Student: The target is an ArnR1-like winged helix-turn-helix domain-containing protein from Methanosarcinaceae, possibly just one domain of it. Its sequence is: MMEEIDEIDLFLDSQVKTEKELMQEKCEKTYNAASSQTRRNIMRTVCFLGKRKVELLKETGLDEAALKFHTEILISADFLFQDEKGVYRLTELGLKVLPKL

The binder is a nanobody, numbered sequentially rather than by an antibody scheme, and starts as: QVQLQESGGGLVQAGGSLRLSCAASGRTFSIKGMGWYRQAPGKEREFVATINSYGYIAYADSVKGRFTISRDNAKNTVYLQMNSLKPEDTAVYYCAAGPTSNLYGAKPASLYNYWGQGTQVTVSS

Predicted starting complex, target first:
Amino acid sequence: MMEEIDEIDLFLDSQVKTEKELMQEKCEKTYNAASSQTRRNIMRTVCFLGKRKVELLKETGLDEAALKFHTEILISADFLFQDEKGVYRLTELGLKVLPKL
Amino acid sequence: QVQLQESGGGLVQAGGSLRLSCAASGRTFSIKGMGWYRQAPGKEREFVATINSYGYIAYADSVKGRFTISRDNAKNTVYLQMNSLKPEDTAVYYCAAGPTSNLYGAKPASLYNYWGQGTQVTVSS
Repeated sequence: MMEEIDEIDLFLDSQVKTEKELMQEKCEKTYNAASSQTRRNIMRTVCFLGKRKVELLKETGLDEAALKFHTEILISADFLFQDEKGVYRLTELGLKVLPKL
Repeated sequence: QVQLQESGGGLVQAGGSLRLSCAASGRTFSIKGMGWYRQAPGKEREFVATINSYGYIAYADSVKGRFTISRDNAKNTVYLQMNSLKPEDTAVYYCAAGPTSNLYGAKPASLYNYWGQGTQVTVSS
């Protein structure tokens, strides 16, 4: 016996997330972003001062592909952002989490 | 969900000023960036200005020095003060909001999840 999938209900579900689902996604992103020693080191290197890409490459020892990969994960988790000049900065959430890492 | 409501558009003579507003309502805690895009007839939608929840701002080169974006965090409202308007600024102006604080690189419209319906700005010669 096969359940029919209502395309309209599936479409509506894909367009709206509940508050609970949004919180679970945030928790999982936070855990995944913080699970990497490399990403924790990037956050410690940026800290309060902000860092340009060149400075991060030098201070972390990463190549460009690795830095891009890890910083994109940190940005998606809302730990990190780039300002309009390309300087990497910790968000308020990133600064709060950093001492616990 | 988030709803965005623009206001403040209209007709103005070249050299004049207008102030656009965009009020966000709903589940606004997920919004980390808000900004303005514009679209003239027959053209692609173009980035104008964006501001993140930490107060960092980016402008398109074509509007730097003439336009100022600001944010009222208490009201979840962003403003675009447009001075020294030119006929080339004529467009429908759209408010956009999304979950990213990032301001660097191309600021493609795809980064924003929520859009207003637009407000017309017309600058006459």

What is the site like?

Tutor: It spans target helix residues such as Glu19, Leu22 and Ile75, a loop bearing Asp78, and strands and loops from Phe81 to Thr91. All structures and binding effects here are computed, not measured. The starting nanobody has no reliably predicted placement.

Student: In the first step, how's binding affected by R27Y+K32R+Y56F?

Tutor: Negatively, the prediction says. These CDR1 and CDR2 substitutions leave the placement uncertain, so contacts can't explain the drop. The starting design remains the running best.

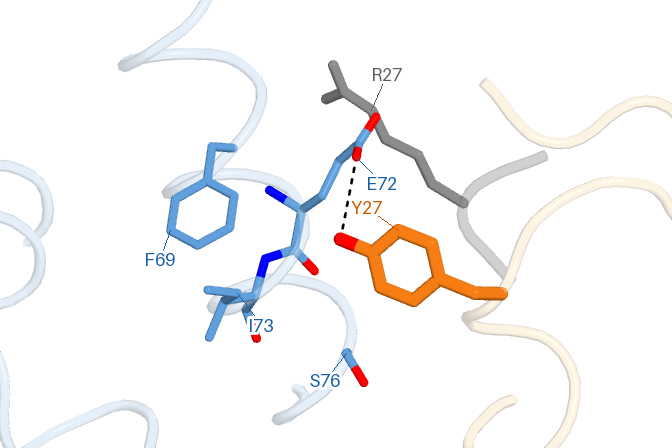
R27Y near target Phe69, Glu72 and Ile73, with the old binder laid onto the new pose (old side chain gray, new orange, target blue). Here and below, any dashes link polar atoms that lie close in one sampled model; only those that persist from model to model count as bonds in the text.

Student: Does F29L+Y54S+N102V bind less well than the running best?

Tutor: Yes, less well in the prediction, so it's dropped. It removes two aromatic rings and a CDR3 amide, but gives no dependable pose to interpret.

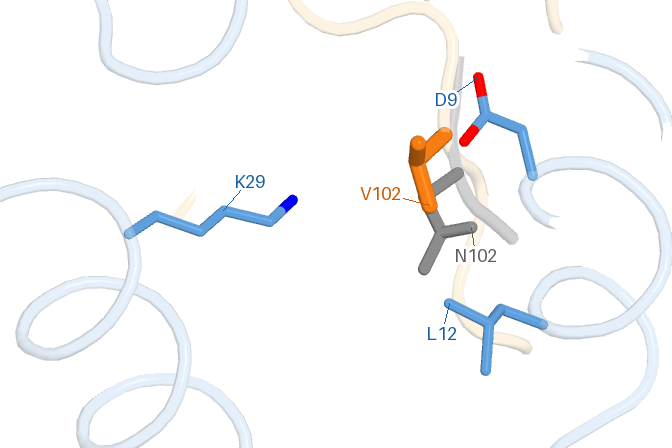
N102V near target Asp9, Leu12 and Lys29, with the old binder laid onto the new pose.

Student: Is F29A+Y104R harmful or helpful?

Tutor: Harmful, as modelled. CDR1 loses a ring and CDR3 trades one for a positive charge. Contacts remain uncertain, and we keep the starting design.

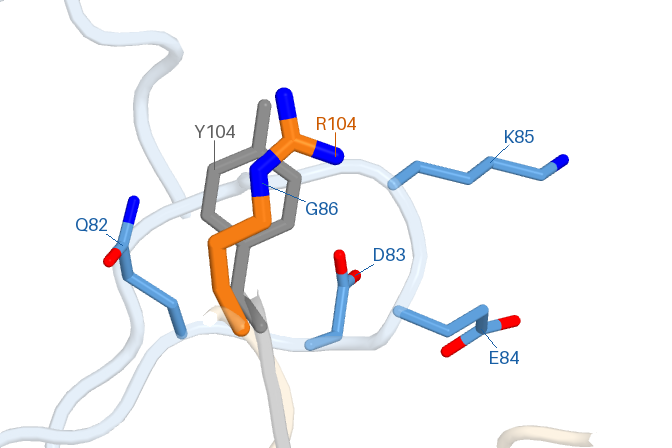
Y104R beside target residues Gln82 through Gly86.

Student: How's binding affected by Y54N+I57T?

Tutor: Positively, by prediction, making this the running best. A credible pose appears: in CDR2, Asn54 rests against target Phe81 and Thr91, while Thr57 grazes target Glu84. Smaller side chains may fit better here, though neither substitution can be credited alone.

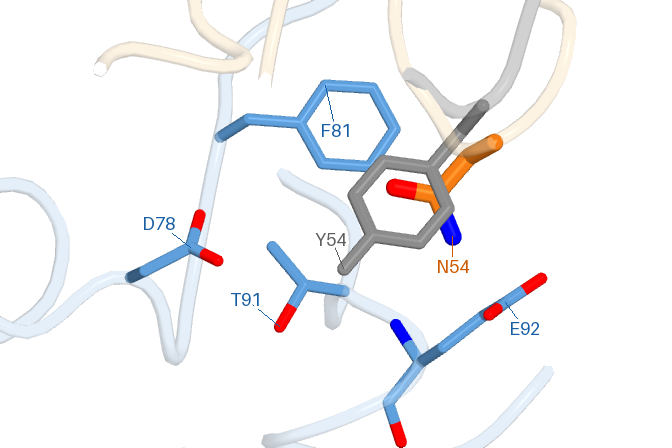
Y54N with target Asp78, Phe81, Thr91 and Glu92.

Student: Does adding R27W+G33R+P99D weaken binding?

Tutor: No, predicted binding improves, and all three carry forward. In CDR1, Arg27's salt bridge to target Glu19 gives way to Trp27 lying against Glu19 and Leu22, plausibly a good surface for a broad ring. Binder Arg33 and Asp99, like their predecessors, make no lasting contact, but Thr100 now meets target Ile75.

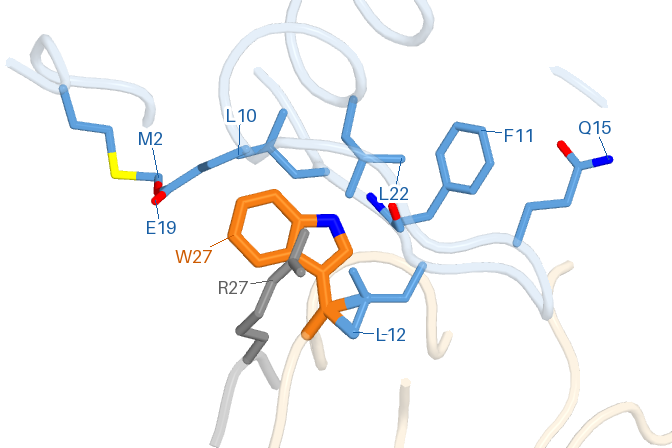
R27W with target residues including Glu19 and Leu22.

Student: Is F29I+T100D harmful or helpful?

Tutor: Very harmful, the prediction suggests, so it's discarded. The pose becomes uncertain. Binder Phe29 has no stable contact to lose, but Thr100 in CDR3 sits against target Ile75, a hydrophobic neighbour that probably suits a carboxylate poorly.

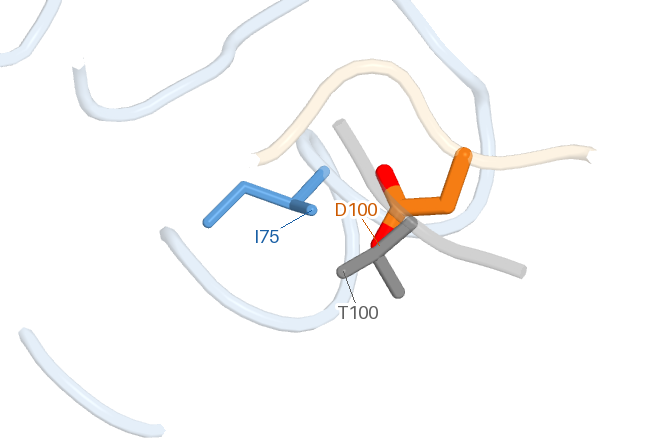
T100D with target Ile75.

Student: What does W27R+F29S+T100S do to binding?

Tutor: Little, as computed, so the running best stands. Binder Arg27 regains the salt bridge to target Glu19 and still reaches Leu22, perhaps compensating for the ring. Binder position 29 stays unengaged, and the smaller Ser100 only brushes target Ile75.

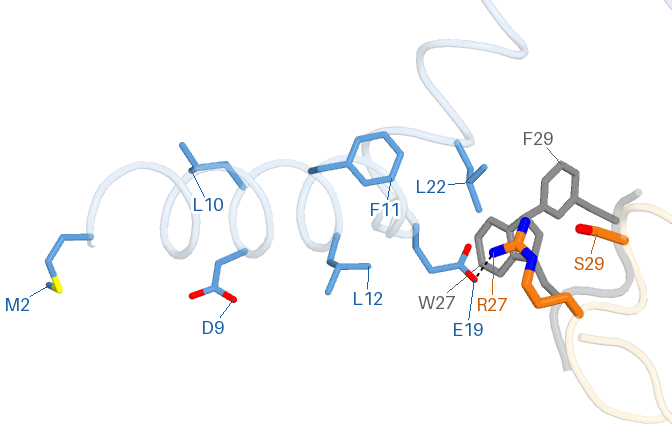
W27R and F29S with target residues including Phe11, Glu19 and Leu22.

Student: Does F29Y+L103Q bind less well than the running best?

Tutor: Yes, far less well by prediction, and it isn't kept. Binder Leu103 lies against target Asp83 and shares a backbone hydrogen bond with Gln82. Glutamine could make that bond too, yet the variant has no clear placement. Lost leucine packing may matter, or the added hydroxyl at binder position 29.

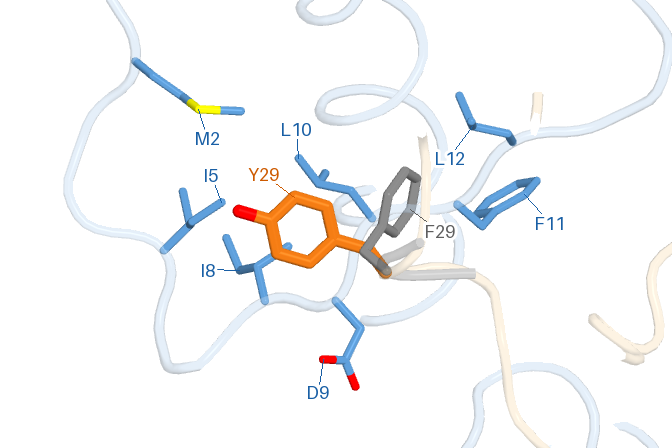
F29Y laid onto the earlier pose, near target Leu10, Phe11 and Leu12.

Student: Is W27R+P108D+S110G harmful or helpful?

Tutor: Neither, as modelled, so nothing carries forward. Binder Arg27 keeps the contact with target Leu22, exchanging Glu19 packing for a hydrogen bond to the Lys17 backbone. CDR3 positions 108 and 110 have no persistent contact before or after.

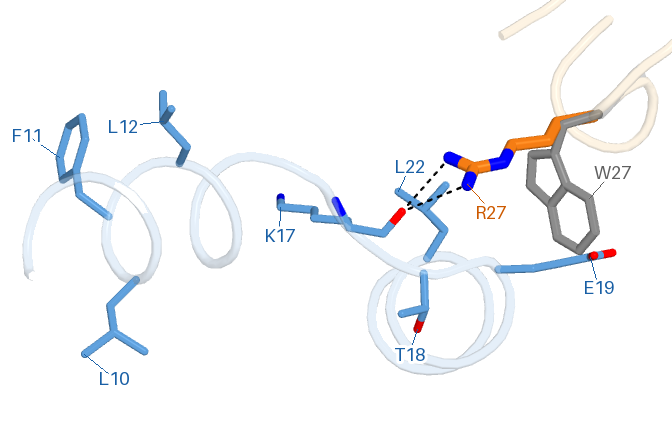
W27R with target residues including Lys17, Glu19 and Leu22.

Student: How's binding affected by S30I+A58S?

Tutor: Positively, in the prediction, and this becomes the running best. In CDR1, Ile30 reaches target Leu22, a hydrophobic match the serine lacks. In CDR2, Ala58 only skims target Glu84, whereas Ser58 sits against it and forms a hydrogen bond. Binder Trp27 also gains target Thr18, and binder Phe29 gains Glu19. Either substitution could be responsible.

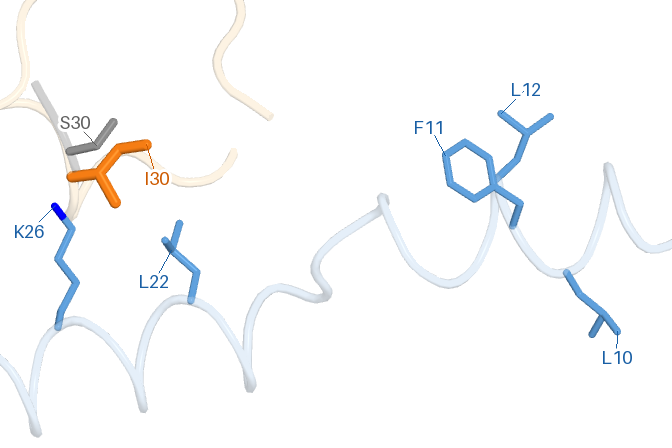
S30I with target residues including Leu22 and Lys26.

Student: Does W27H+S101F bind less well than that design?

Tutor: Yes, predicted binding falls sharply, so it's set aside. No convincing pose remains. Binder Ser101 hydrogen-bonds to target Asp78 and nestles against Phe81; phenylalanine lacks the hydroxyl and may crowd that spot. Histidine also offers less surface than tryptophan to target Thr18, Glu19 and Leu22.

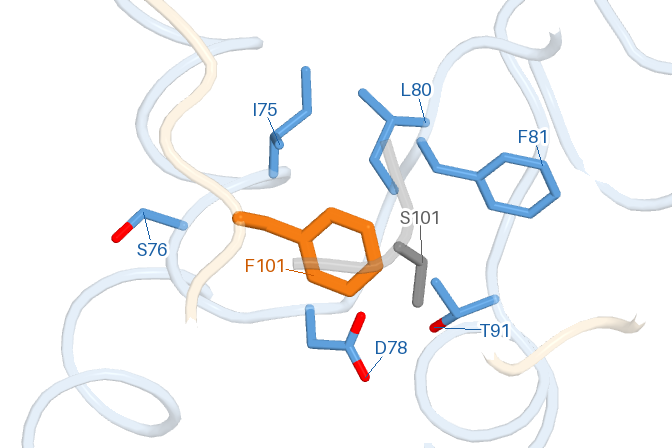
S101F laid onto the earlier pose, near target Asp78 and Phe81.

Student: Is W27R+N54Y+G98A harmful or helpful?

Tutor: Very harmful, as computed, and the running best holds. Binder Tyr54 keeps the asparagine's partners, adding target Glu92 and a hydrogen bond to Asp78, while binder position 98 stays unengaged. But Arg27 trades packing against target Thr18 and Glu19 for a bond to the Lys17 backbone. Binder Ile30 and Thr100 lose target Leu22 and Ile75, and binder Lys32 nears the similarly charged target Lys26. Those costs may outweigh the gains.

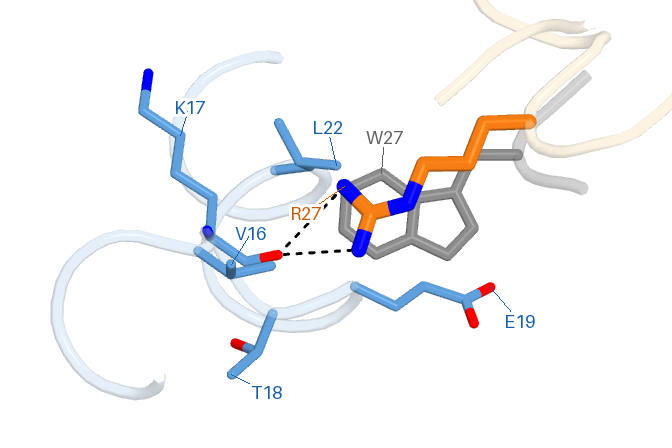
W27R with target Lys17, Thr18, Glu19 and Leu22.

Student: How's binding affected by I30S+N54D?

Tutor: Very negatively, by prediction, so neither stays. The placement turns unreliable. Serine gives up the hydrophobic bulk facing target Leu22, and aspartate brings a charge to the position beside target Phe81 and Thr91. Both are plausible costs.

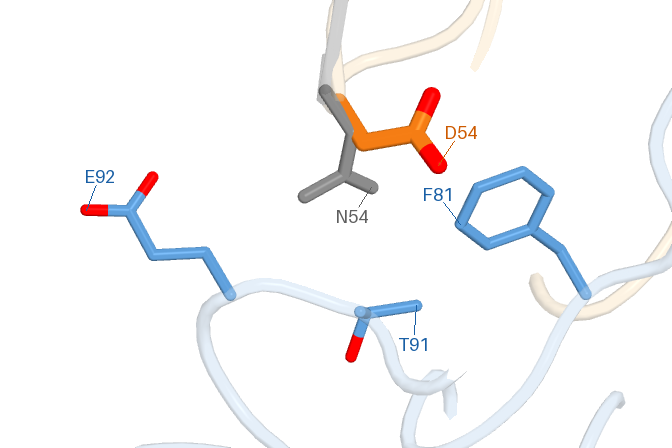
N54D laid onto the earlier pose, near target Phe81, Thr91 and Glu92.

Student: Does N54A+S101W+L103Q bind less well than the running best?

Tutor: Yes, it's expected to bind far less well, and is dropped. It alters binder Asn54 and Ser101, both touching target Phe81, along with Leu103 against target Asp83. Tryptophan may be too bulky, but with three changes and no trustworthy pose, the cause is unresolved.

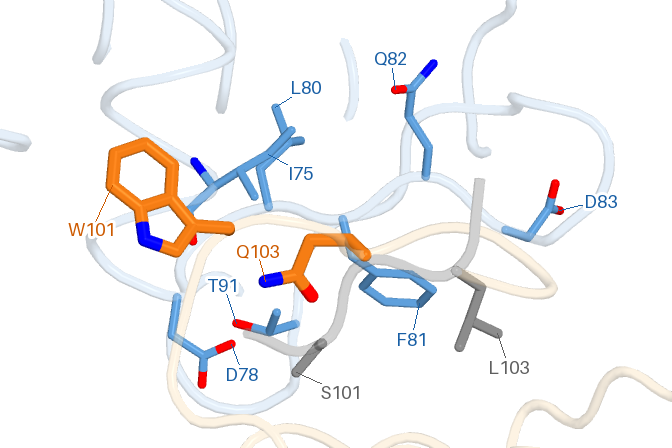
S101W and L103Q laid onto the earlier pose, near target Asp78, Phe81 and Asp83.

Student: Is Y56L+S101K+N102L harmful or helpful?

Tutor: Very harmful in the prediction, leaving the running best unchanged. The binder loses Tyr56's ring against target Phe81 and Arg89, Ser101's hydroxyl by target Asp78, and Asn102, which touches target Ile75 and Gln82 and hydrogen-bonds to the latter's backbone. Where the replacements sit is uncertain.

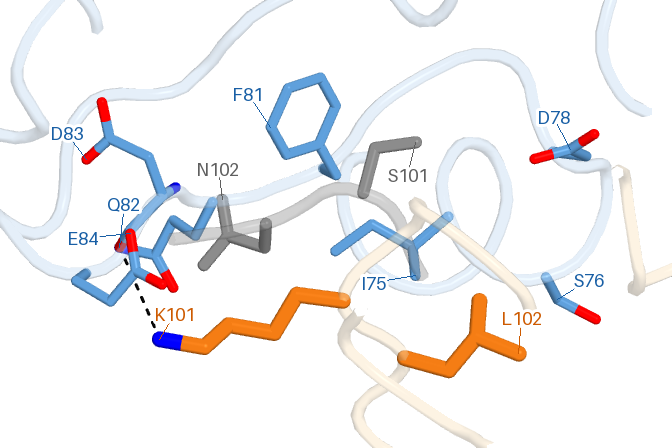
S101K and N102L with target residues including Ile75, Asp78 and Gln82.

Student: What does W27R+Y56D do to binding?

Tutor: It greatly weakens predicted binding and isn't adopted. The pose is again unclear. Aspartate might seem a partner for target Arg89, but it probably can't replace a ring against Phe81. Losing binder Trp27's helix contacts may contribute too.

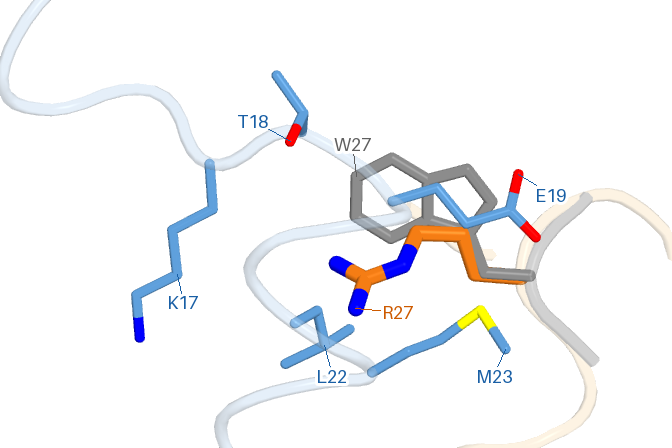
W27R laid onto the earlier pose, near target Thr18, Glu19 and Leu22.

Student: Does I30R+N52F+S101G bind less well than the running best?

Tutor: Yes, far less well as modelled, so it's discarded. No firm placement emerges. Arginine puts charge at the position facing target Leu22, phenylalanine enlarges a CDR2 residue that just grazes target Phe81, and glycine removes the side chain beside target Asp78. Any of these could hurt.

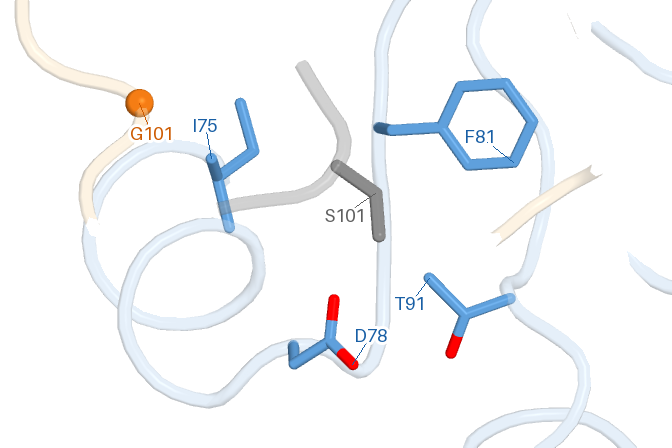
S101G laid onto the earlier pose, near target Asp78 and Phe81.

Student: Is W27R+T100I harmful or helpful?

Tutor: Very harmful, the prediction says, and it isn't kept. Binder Arg27 forms a salt bridge with target Glu19 and touches Leu22, but binder Phe29 and Ile30 both lose Leu22. Though more hydrophobic, binder Ile100 scarcely reaches target Ile75, while Asn102 gains target Phe81. Arginine at 27, tolerated earlier, may cost more once its neighbours engage the helix, but T100I could equally be responsible.

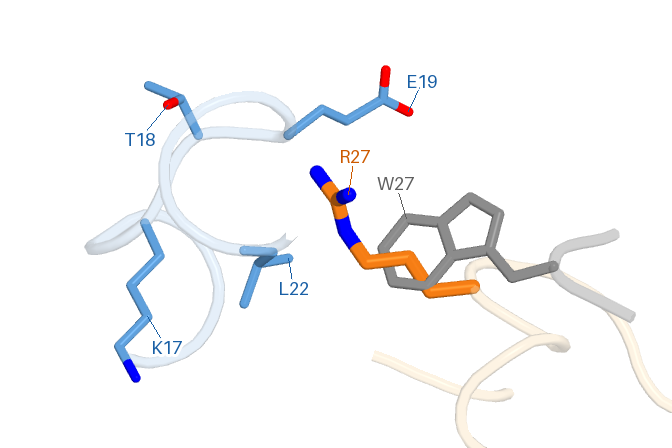
W27R beside target Lys17, Thr18, Glu19 and Leu22.

Student: Which design is best overall?

Tutor: The one carrying R27W+S30I+G33R+Y54N+I57T+A58S+P99D. It has a confidently modelled interface and is predicted to bind far better than the start: QVQLQESGGGLVQAGGSLRLSCAASGWTFIIKRMGWYRQAPGKEREFVATINSNGYTSYADSVKGRFTISRDNAKNTVYLQMNSLKPEDTAVYYCAAGDTSNLYGAKPASLYNYWGQGTQVTVSS

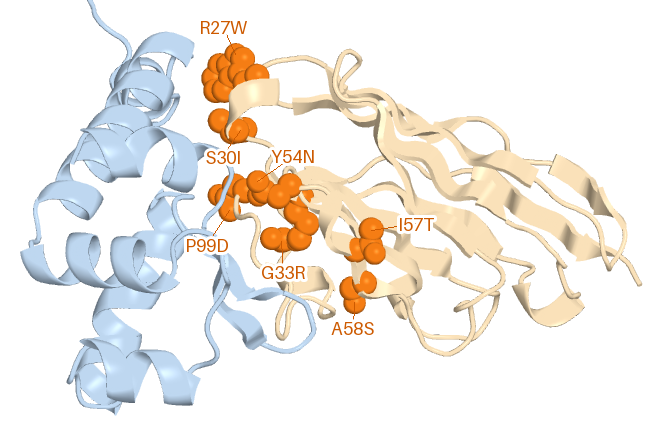
The final complex, target pale blue and binder pale orange, with side chains that differ from the start as orange spheres.

Student: So what does this target want from a binder?

Tutor: The predictions favor a hydrophobic CDR1, with Trp27, Phe29 and Ile30 gathered around target Leu22, plus binder Lys32 forming a salt bridge to target Asp78. In CDR2, they favor a compact, neutral Asn54 and an aromatic Tyr56 against target Phe81, with Ser58 hydrogen-bonding to target Glu84.

In CDR3, they favor Thr100 against target Ile75 and a small, polar Ser101 at target Asp78. Binder Asn102, Leu103 and Tyr104 all hydrogen-bond to the backbone of target Gln82, the last two through their own backbones.

They disfavor variants that enlarge or remove Ser101's side chain, put aspartate at binder positions 54, 56 or 100, replace Leu103 with glutamine, or loosen CDR1's hold on target Leu22, even when a salt bridge is gained. Since every step combines substitutions, these preferences for single positions remain inferences.